Designing a minibinder against RuvC

The binder covers a mostly helical, partly hydrophobic surface of the crossover junction endodeoxyribonuclease RuvC from Gammaproteobacteria, along with a short strand near the start of the target's chain and another in its tail. All structures and binding effects here come from computation, with none measured.

Target sequence: MTIVLGIDPGSRMTGFGVVELRNKELHHITHGVLRLGNRPMPVRLRDIFTGVRELIDEHDVDRFAIETSYVGNNPQTAIKLGQARGVAIAAAAMCDLPVAEYSPREIKKTTVGTGNAAKDQVQFMVKTLLGLANEPAHDSADALAVAICDLNASRFSYAADQTIHTP

Starting binder, 69 residues: MRIIVEGVIIDVLHLRGDIYQARFEDGDSIFFRANVRTLEIELIQGNEFSKEDQDYARRALRTYLEHVR

Modelled complex:
């Protein structure tokens, strides 16, 4: 039994998703968004830190997973994203969790099937893979996808150890 | 479980309930809904793959289901 917290970092909104691998099956625990808004940056960073810590404690999280940093064209946006990302990672590290990072391509291959998938395909597949009643919002869907990616990474190594040739 | 269909390596994984994933060696995947009792297999995601690759993945999943039921 392994519980992963996935984070889709953002300075105004940070997506989260908690997924469990239990009895070799994926199980949804929770998802949502930390709504940070336009408040002063120190307040936003505090709220990310405490929110991540609370999620880890409440759900007995075993692993933390986050998308690898990707720098866009706006330096100020990149700085704020890096701050939010760093605080989320620091919160997990304070809880002594392993931190795994995945590229957007890895996440999409694992959850949608190809690395160039459209964003609405991610929402659809996350709903399908976790058996959700409704499609999660974009930010929380991305966070759930990160968690699924982390859980599936080790599962395919095990699958490769058993080989069957078809006639 | 690794299944080889006409030389093509496909790793099959049961994800949840009736949902299965067939992953090719390059990391691309096709997703199916399947009934382990009837061996009925329905494509969920993977229409962009060639019909040949879809067939390989479907055959790999059938082999997996026959093995585990």
């Amino acid at each position: 039994m392994t519980i992963v917290l996935g984070i889709d970092p953002g300075s105004r909104m940070t997506g989260f998703g908690v997924v469990e691998l239990r009895n070799k099956e994926l199980h949804h625990i929770t998802h949502g968004v930390l709504r940070l808004g336009n408040r002063p940056m120190p307040v936003r960073l505090r709220d990310i830190f405490t929110g991540v810590r609370e999620l880890i404690d409440e759900h007995d999280v075993d692993r933390f997973a986050i998308e690898t940093s990707y720098v866009g064209n706006n330096p100020q946006t990149a700085i704020k994203l890096g701050q939010a990302r760093g605080v989320a990672i620091a919160a997990a590290a304070m809880c002594d969790l392993p931190v795994a990072e995945y590229s957007p391509r890895e996440i999409k291959k694992t959850t949608v099937g190809t690395g160039n998938a459209a964003k609405d395909q991610v929402q659809f597949m996350v709903k399908t893979l976790l058996g959700l009643a409704n499609e999660p919002a974009h930010d929380s869907a991305d966070a759930l996808a990160v968690a699924i990616c982390d859980l599936n990474a080790s599962r395919f190594s095990y699958a490769a150890d058993q080989t069957i040739h078809t006639p | 479980m690794r299944i080889i269909v006409e030389g093509v390596i496909i790793d099959v994984l049961h994800l949840r309930g009736d949902i299965y994933q067939a992953r090719f060696e390059d990391g691309d995947s096709i997703f199916f809904r399947a009934n382990v009792r009837t061996l009925e297999i329905e494509l969920i995601q993977g229409n962009e793959f060639s019909k040949e690759d879809q067939d390989y993945a479907r055959r790999a999943l059938r082999t997996y289901l026959e093995h585990v039921r």

Each variant is made from the running best and compared with it. Mutations are always in the binder, and RuvC residues are marked as the target's.

Problem: What does D11P+I19F+R23I do to the starting design?

Solution: It is predicted to bind much more weakly. D11 and R23 originally rest against target F156, while I19 grazes target T128 and L129. The variant has no reliable pose to inspect. Proline may disturb the second strand, but its effect cannot be separated from the others.

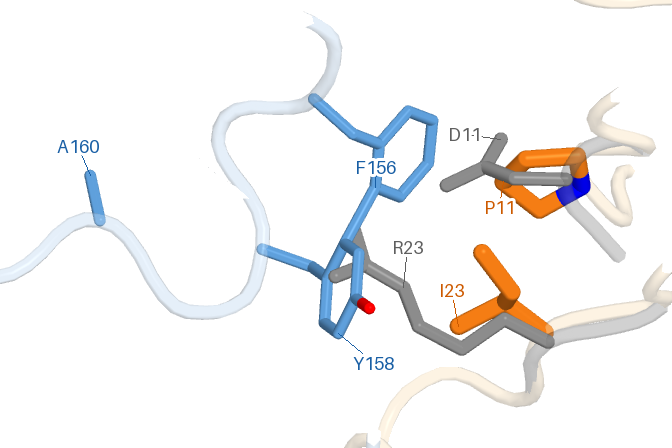
D11P and R23I near target F156, Y158 and A160, with old side chains gray, new ones orange and target residues blue. These views use one predicted model apiece and draw its polar contacts as dashes; a bond that most other predictions lack is treated as absent in the text.

Problem: How does I44V, in the fifth strand, compare?

Solution: Predicted binding is about the same, so I44 stays. The shorter valine keeps target F124 and M125 but loses target T128, which binder I19 now meets. That compensation may explain the tolerance.

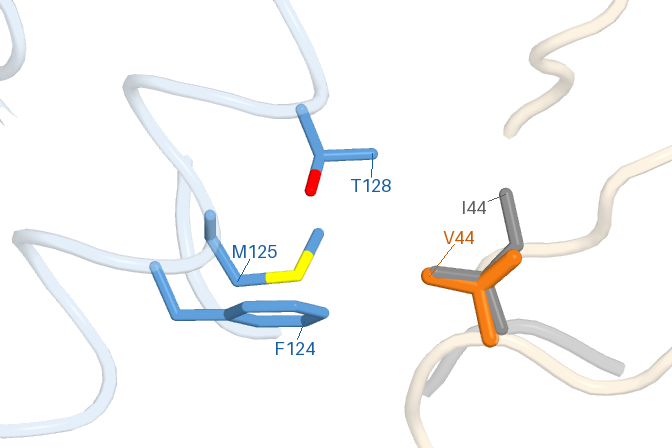
I44V beside target F124, M125 and T128.

Problem: What follows from R16M, in the second strand?

Solution: This variant is predicted to bind far more weakly. Arginine hydrogen-bonds to the backbone of target T128 and L129 and lies against target L129 and L130. Methionine keeps only the nonpolar contact with target L129. Its side chain cannot donate hydrogen bonds, a likely reason for the loss.

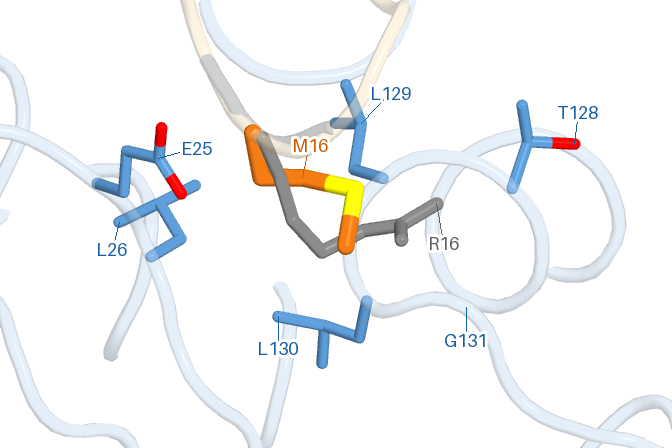
R16M with target E25, L26 and T128 to G131.

Problem: What happens with D11K+D26N?

Solution: Predicted binding hardly changes, and neither mutation is kept. K11 still touches target F156, adding a hydrogen bond to its backbone and a salt bridge to target D161. N26 preserves the loop's backbone bond to target K109. Binder R2 loses its backbone pairing with target A159, perhaps offsetting the gains.

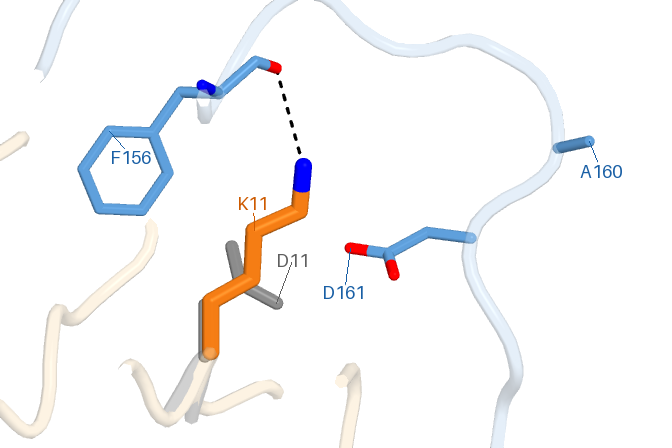
D11K near target F156, A160 and D161.

Problem: How does the binder's helix respond to T63A?

Solution: The variant is predicted to bind about as tightly and is set aside. Threonine leans on target T166, which alanine only brushes. Binder I3 and R59 pick up contacts with the target's tail, so the threonine seems dispensable.

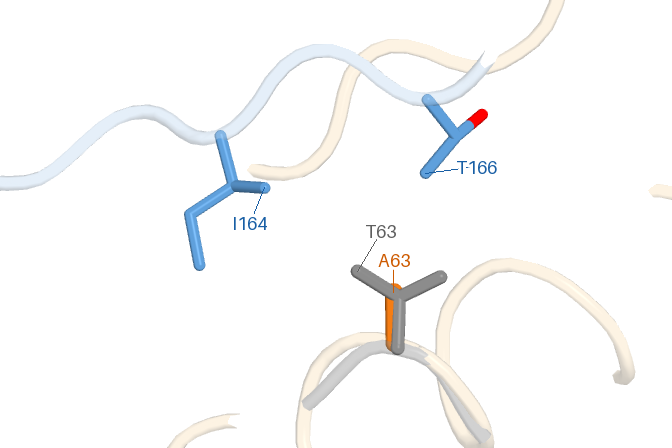
T63A beside target I164 and T166.

Problem: What is the effect of F31W+Q45F?

Solution: Much weaker binding is predicted. F31, in the fourth strand, sits among target T111, V112, M125 and L129, with Q45 alongside on target V112 and M125. No dependable pose emerges. Enlarging both side chains may overcrowd this hydrophobic patch.

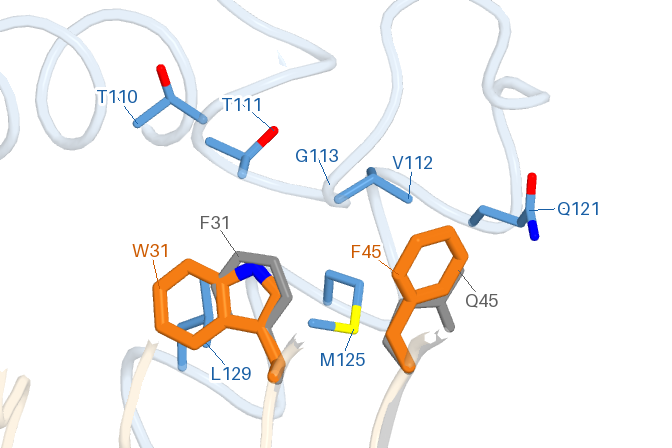
F31W and Q45F around target V112, M125 and L129.

Problem: Where does R16P lead?

Solution: It is predicted to bind far more weakly, and its placement on the target is uncertain. Proline cannot supply arginine's bonds to the backbone of target T128 and L129, and it may also distort the strand.

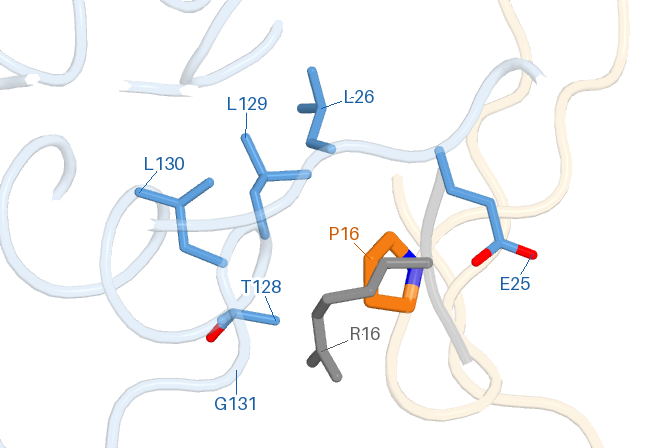
R16P near target L26, T128, L129 and L130.

Problem: How does L15A+I19S+D28S fare?

Solution: The model has it binding more weakly. A15 retains the backbone pairing with target L26, and S19 just reaches target T128. S28 gives up aspartate's salt bridge to target K109 and its contact with target T114. Binder R16 also shifts its bonding from target T128 and L129 to target L26. Any of these losses could contribute.

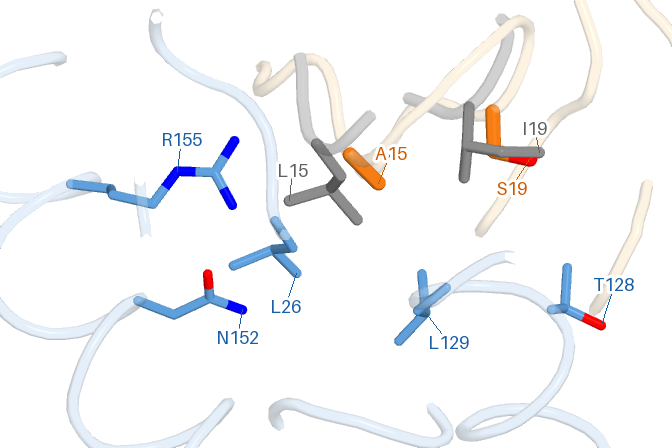
L15A and I19S with target L26, T128, L129 and R155.

Problem: What comes of F31H+Q45D?

Solution: This pair is predicted to bind much more weakly and yields no trustworthy pose. A polar ring and a negative charge replace side chains that cover target V112 and M125. Burying them against such nonpolar residues is probably costly.

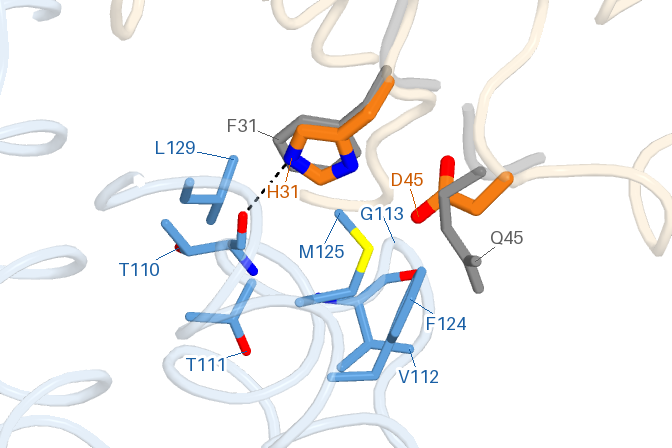
F31H and Q45D around target V112, F124, M125 and L129.

Problem: What difference does D11N+E48K make?

Solution: Predicted binding is essentially level, so the starting design remains the running best. N11 meets target F156 as aspartate does, and loop residue 48 trades a glancing contact with target T114 for one with target Q121. Neither original charge appears essential.

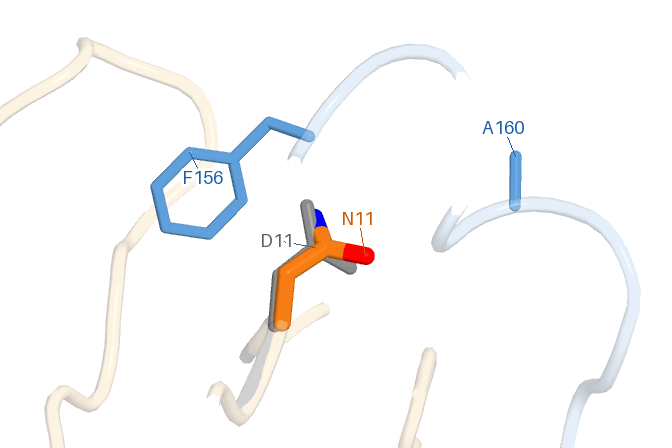
D11N near target F156 and A160.

Problem: What happens with H14Y+D28E+Q45M?

Solution: It is predicted to bind more tightly and becomes the running best. Y14 adds a hydrogen bond to target E25. E28 keeps target T114 but loses the salt bridge to target K109. M45 extends glutamine's coverage of target V112 and M125 to target Q121 and F124. Flexible, nonpolar methionine plausibly suits this patch, though no variant tests it alone.

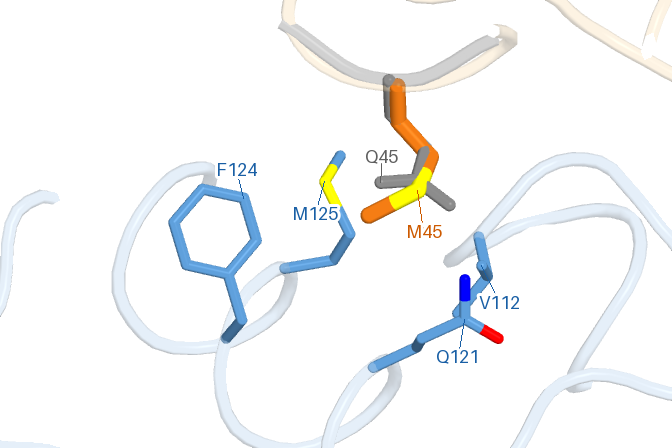
Q45M among target V112, Q121, F124 and M125.

Problem: How does L15Q, in the second strand, compare?

Solution: Tighter binding is predicted, and the mutation is carried forward. Leucine's only steady contact is its backbone pairing with target L26. Glutamine keeps that, nestles against target L26 and L129, and hydrogen-bonds to target R155. Binder Q21 also gains a bond to the backbone of target T110. An amide with this reach seems to suit a spot where polar and nonpolar groups meet.

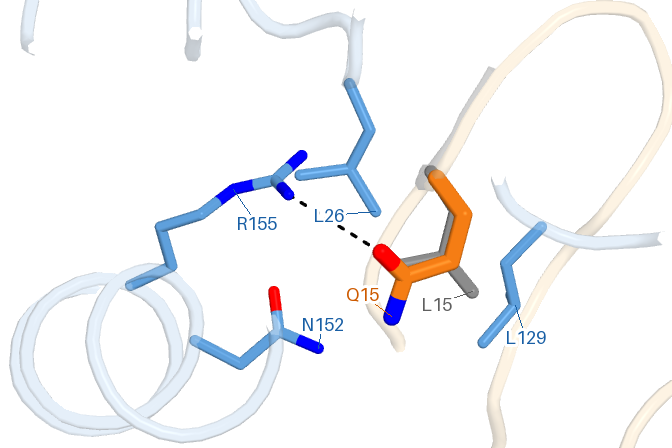
L15Q with target L26, L129, N152 and R155.

Problem: What does V12A+L13D+D26N do?

Solution: The variant is predicted to bind far more weakly. Residue 12 has no lasting target contact either way, and N26 keeps its backbone bond to target K109. L13 lies against target N152, R155 and F156, whereas D13 touches target K24 and forms a salt bridge with target R155. The binder's first strand also shifts along the target's tail. The charge pair may be poor compensation for lost nonpolar coverage.

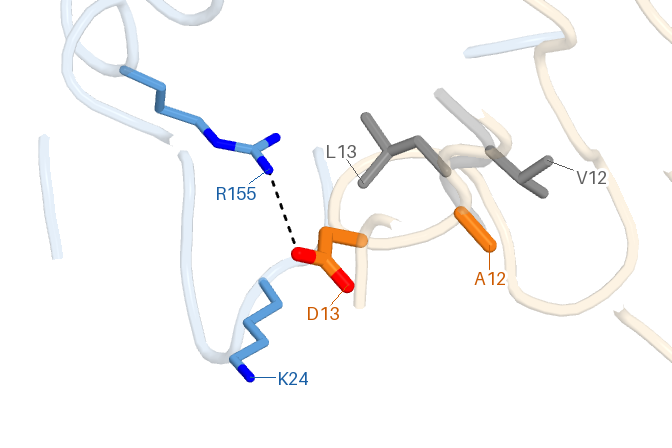
L13D and V12A with target K24 and R155, the earlier binder overlaid on the variant's pose.

Problem: What is the result of R16K?

Solution: It is predicted to bind more weakly. Lysine forms a salt bridge with target E25 and bonds to the backbone of target L26, abandoning the backbone of target T128 and L129. Positive charge alone seems insufficient, and arginine's branched tip probably fits those carbonyl groups better.

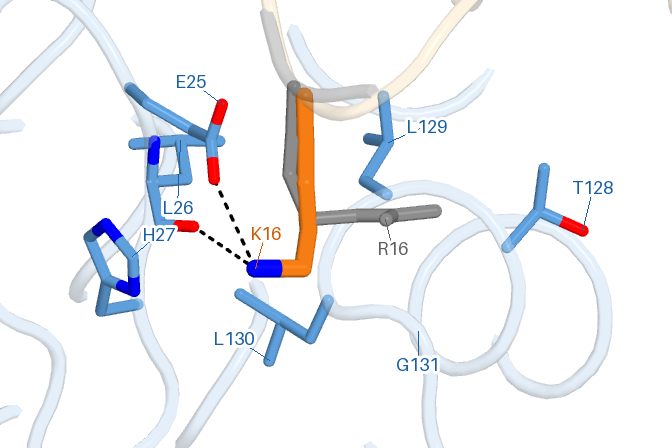
R16K with target E25, L26 and T128 to G131.

Problem: How does I3E+L13Y+I19H fare?

Solution: Predicted binding is much weaker. E3 loses isoleucine's contact with target I164, and binder M1 also leaves that residue. Y13 keeps target R155 and F156 and bonds to the backbone of target S157, but loses target N152. H19 stays against target T128. Disturbed pairing with the target's tail is one possible cause.

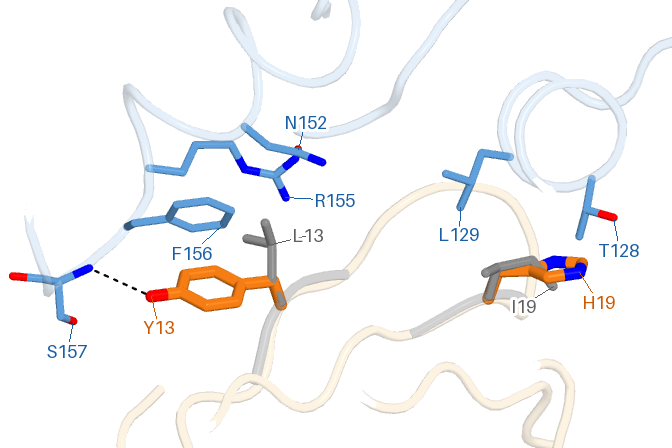
L13Y and I19H near target T128, R155, F156 and S157.

Problem: What follows from R16M+F31Y+F49A?

Solution: This combination is predicted to bind far more weakly. M16 lacks arginine's bonds to the target backbone, and A49 no longer reaches target T114. Y31 preserves phenylalanine's contacts and adds a bond to the backbone of target T110. Since R16M is damaging alone, tyrosine's own effect remains unclear.

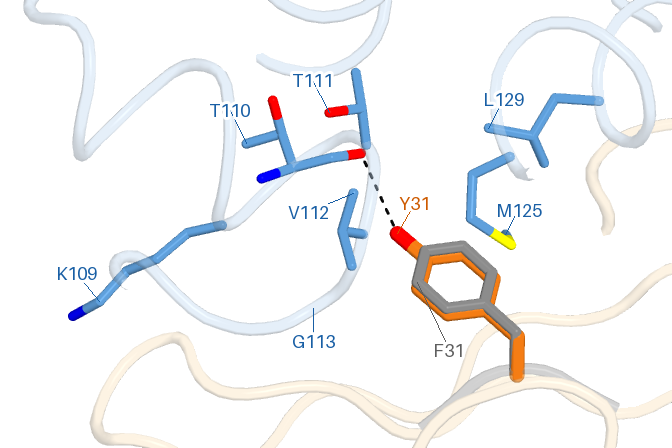
F31Y among target T110, T111, V112, M125 and L129.

Problem: What is the effect of Y14L+L61V?

Solution: The variant is predicted to bind more tightly and becomes the running best. L14 loses tyrosine's hydrogen bond to target E25 but still rests on that residue and keeps its backbone bond to target R155. Binder G17 gains a backbone bond to target E25. Helix residue 61 has no steady target contact before or after. The contacts do not clearly explain the gain.

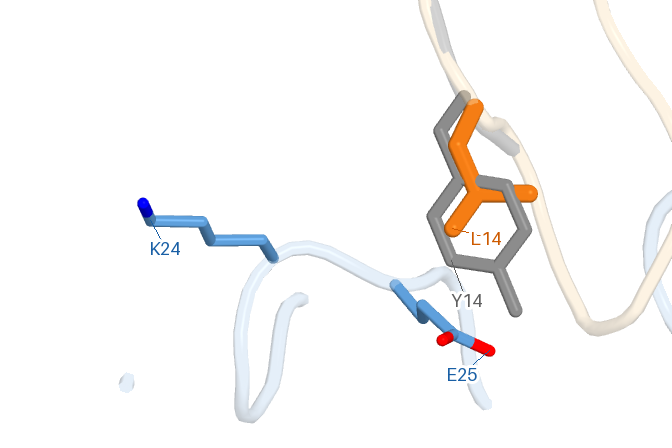
Y14L beside target K24 and E25.

Problem: What comes of Q21L+F31P?

Solution: Far weaker binding is predicted. L21 still meets target F156 but cannot bond to the backbone of target T110. P31 keeps target M125 and loses target T111, V112 and L129. Removing the aromatic ring probably leaves this patch underfilled, though either mutation could contribute.

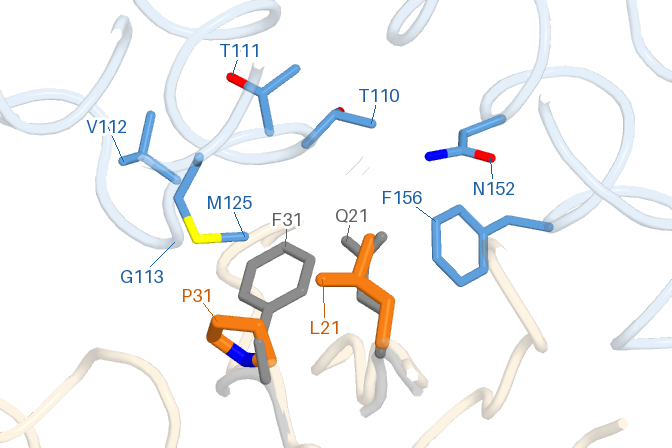
F31P and Q21L near target T110, V112, M125 and F156.

Problem: How does E48H+D55S compare?

Solution: Predicted binding is about unchanged, and neither mutation is adopted. H48 touches target T114 as glutamate does, while binder F49 loses that contact. Helix residue 55 makes no regular target contact in either form, which may explain its tolerance.

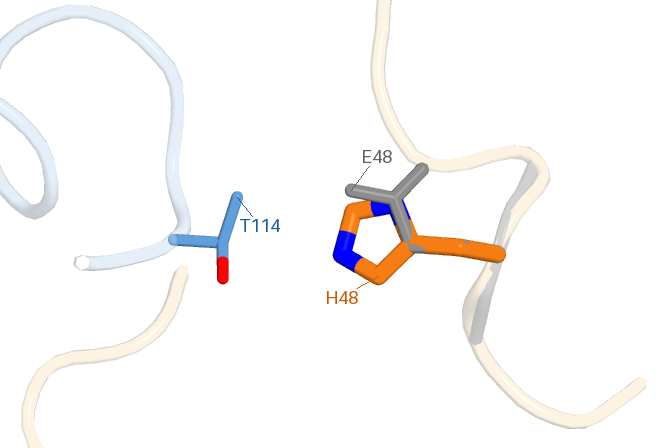
E48H beside target T114.

The overall best carries H14L+L15Q+D28E+Q45M+L61V. It is predicted to bind much more tightly than the starting design, with a confidently modelled interface.

Final sequence: MRIIVEGVIIDVLLQRGDIYQARFEDGESIFFRANVRTLEIELIMGNEFSKEDQDYARRAVRTYLEHVR

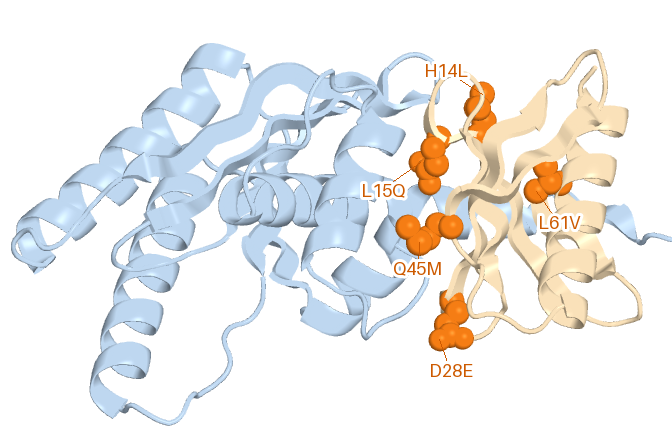
The final complex, with the target pale blue, the binder pale orange and side chains that differ from the start as orange spheres.

The predictions favor a binder whose backbone pairs with the target: R2 and I4 with the target's tail, Q15 with target L26, and S29 with target G113. Among side chains, the clearest preferences are arginine at binder position 16, bonding to the backbone of target T128 and L129, and glutamine at 15, reaching target N152 and R155.

Evidence from combined mutations also favors nonpolar coverage: F31 and M45 over target V112 and M125, L13 against target R155 and F156, I3 against target I164, and L14 beside target E25. Binder positions 44 and 63 accept slightly smaller side chains, and 11, 48 and 55 accept other polar ones.

The predictions argue against replacing R16 and, less directly, against proline in the contacting strands, acidic residues at 3, 13 or 45, and enlarging 31 and 45 together. A new salt bridge does not by itself bring tighter predicted binding.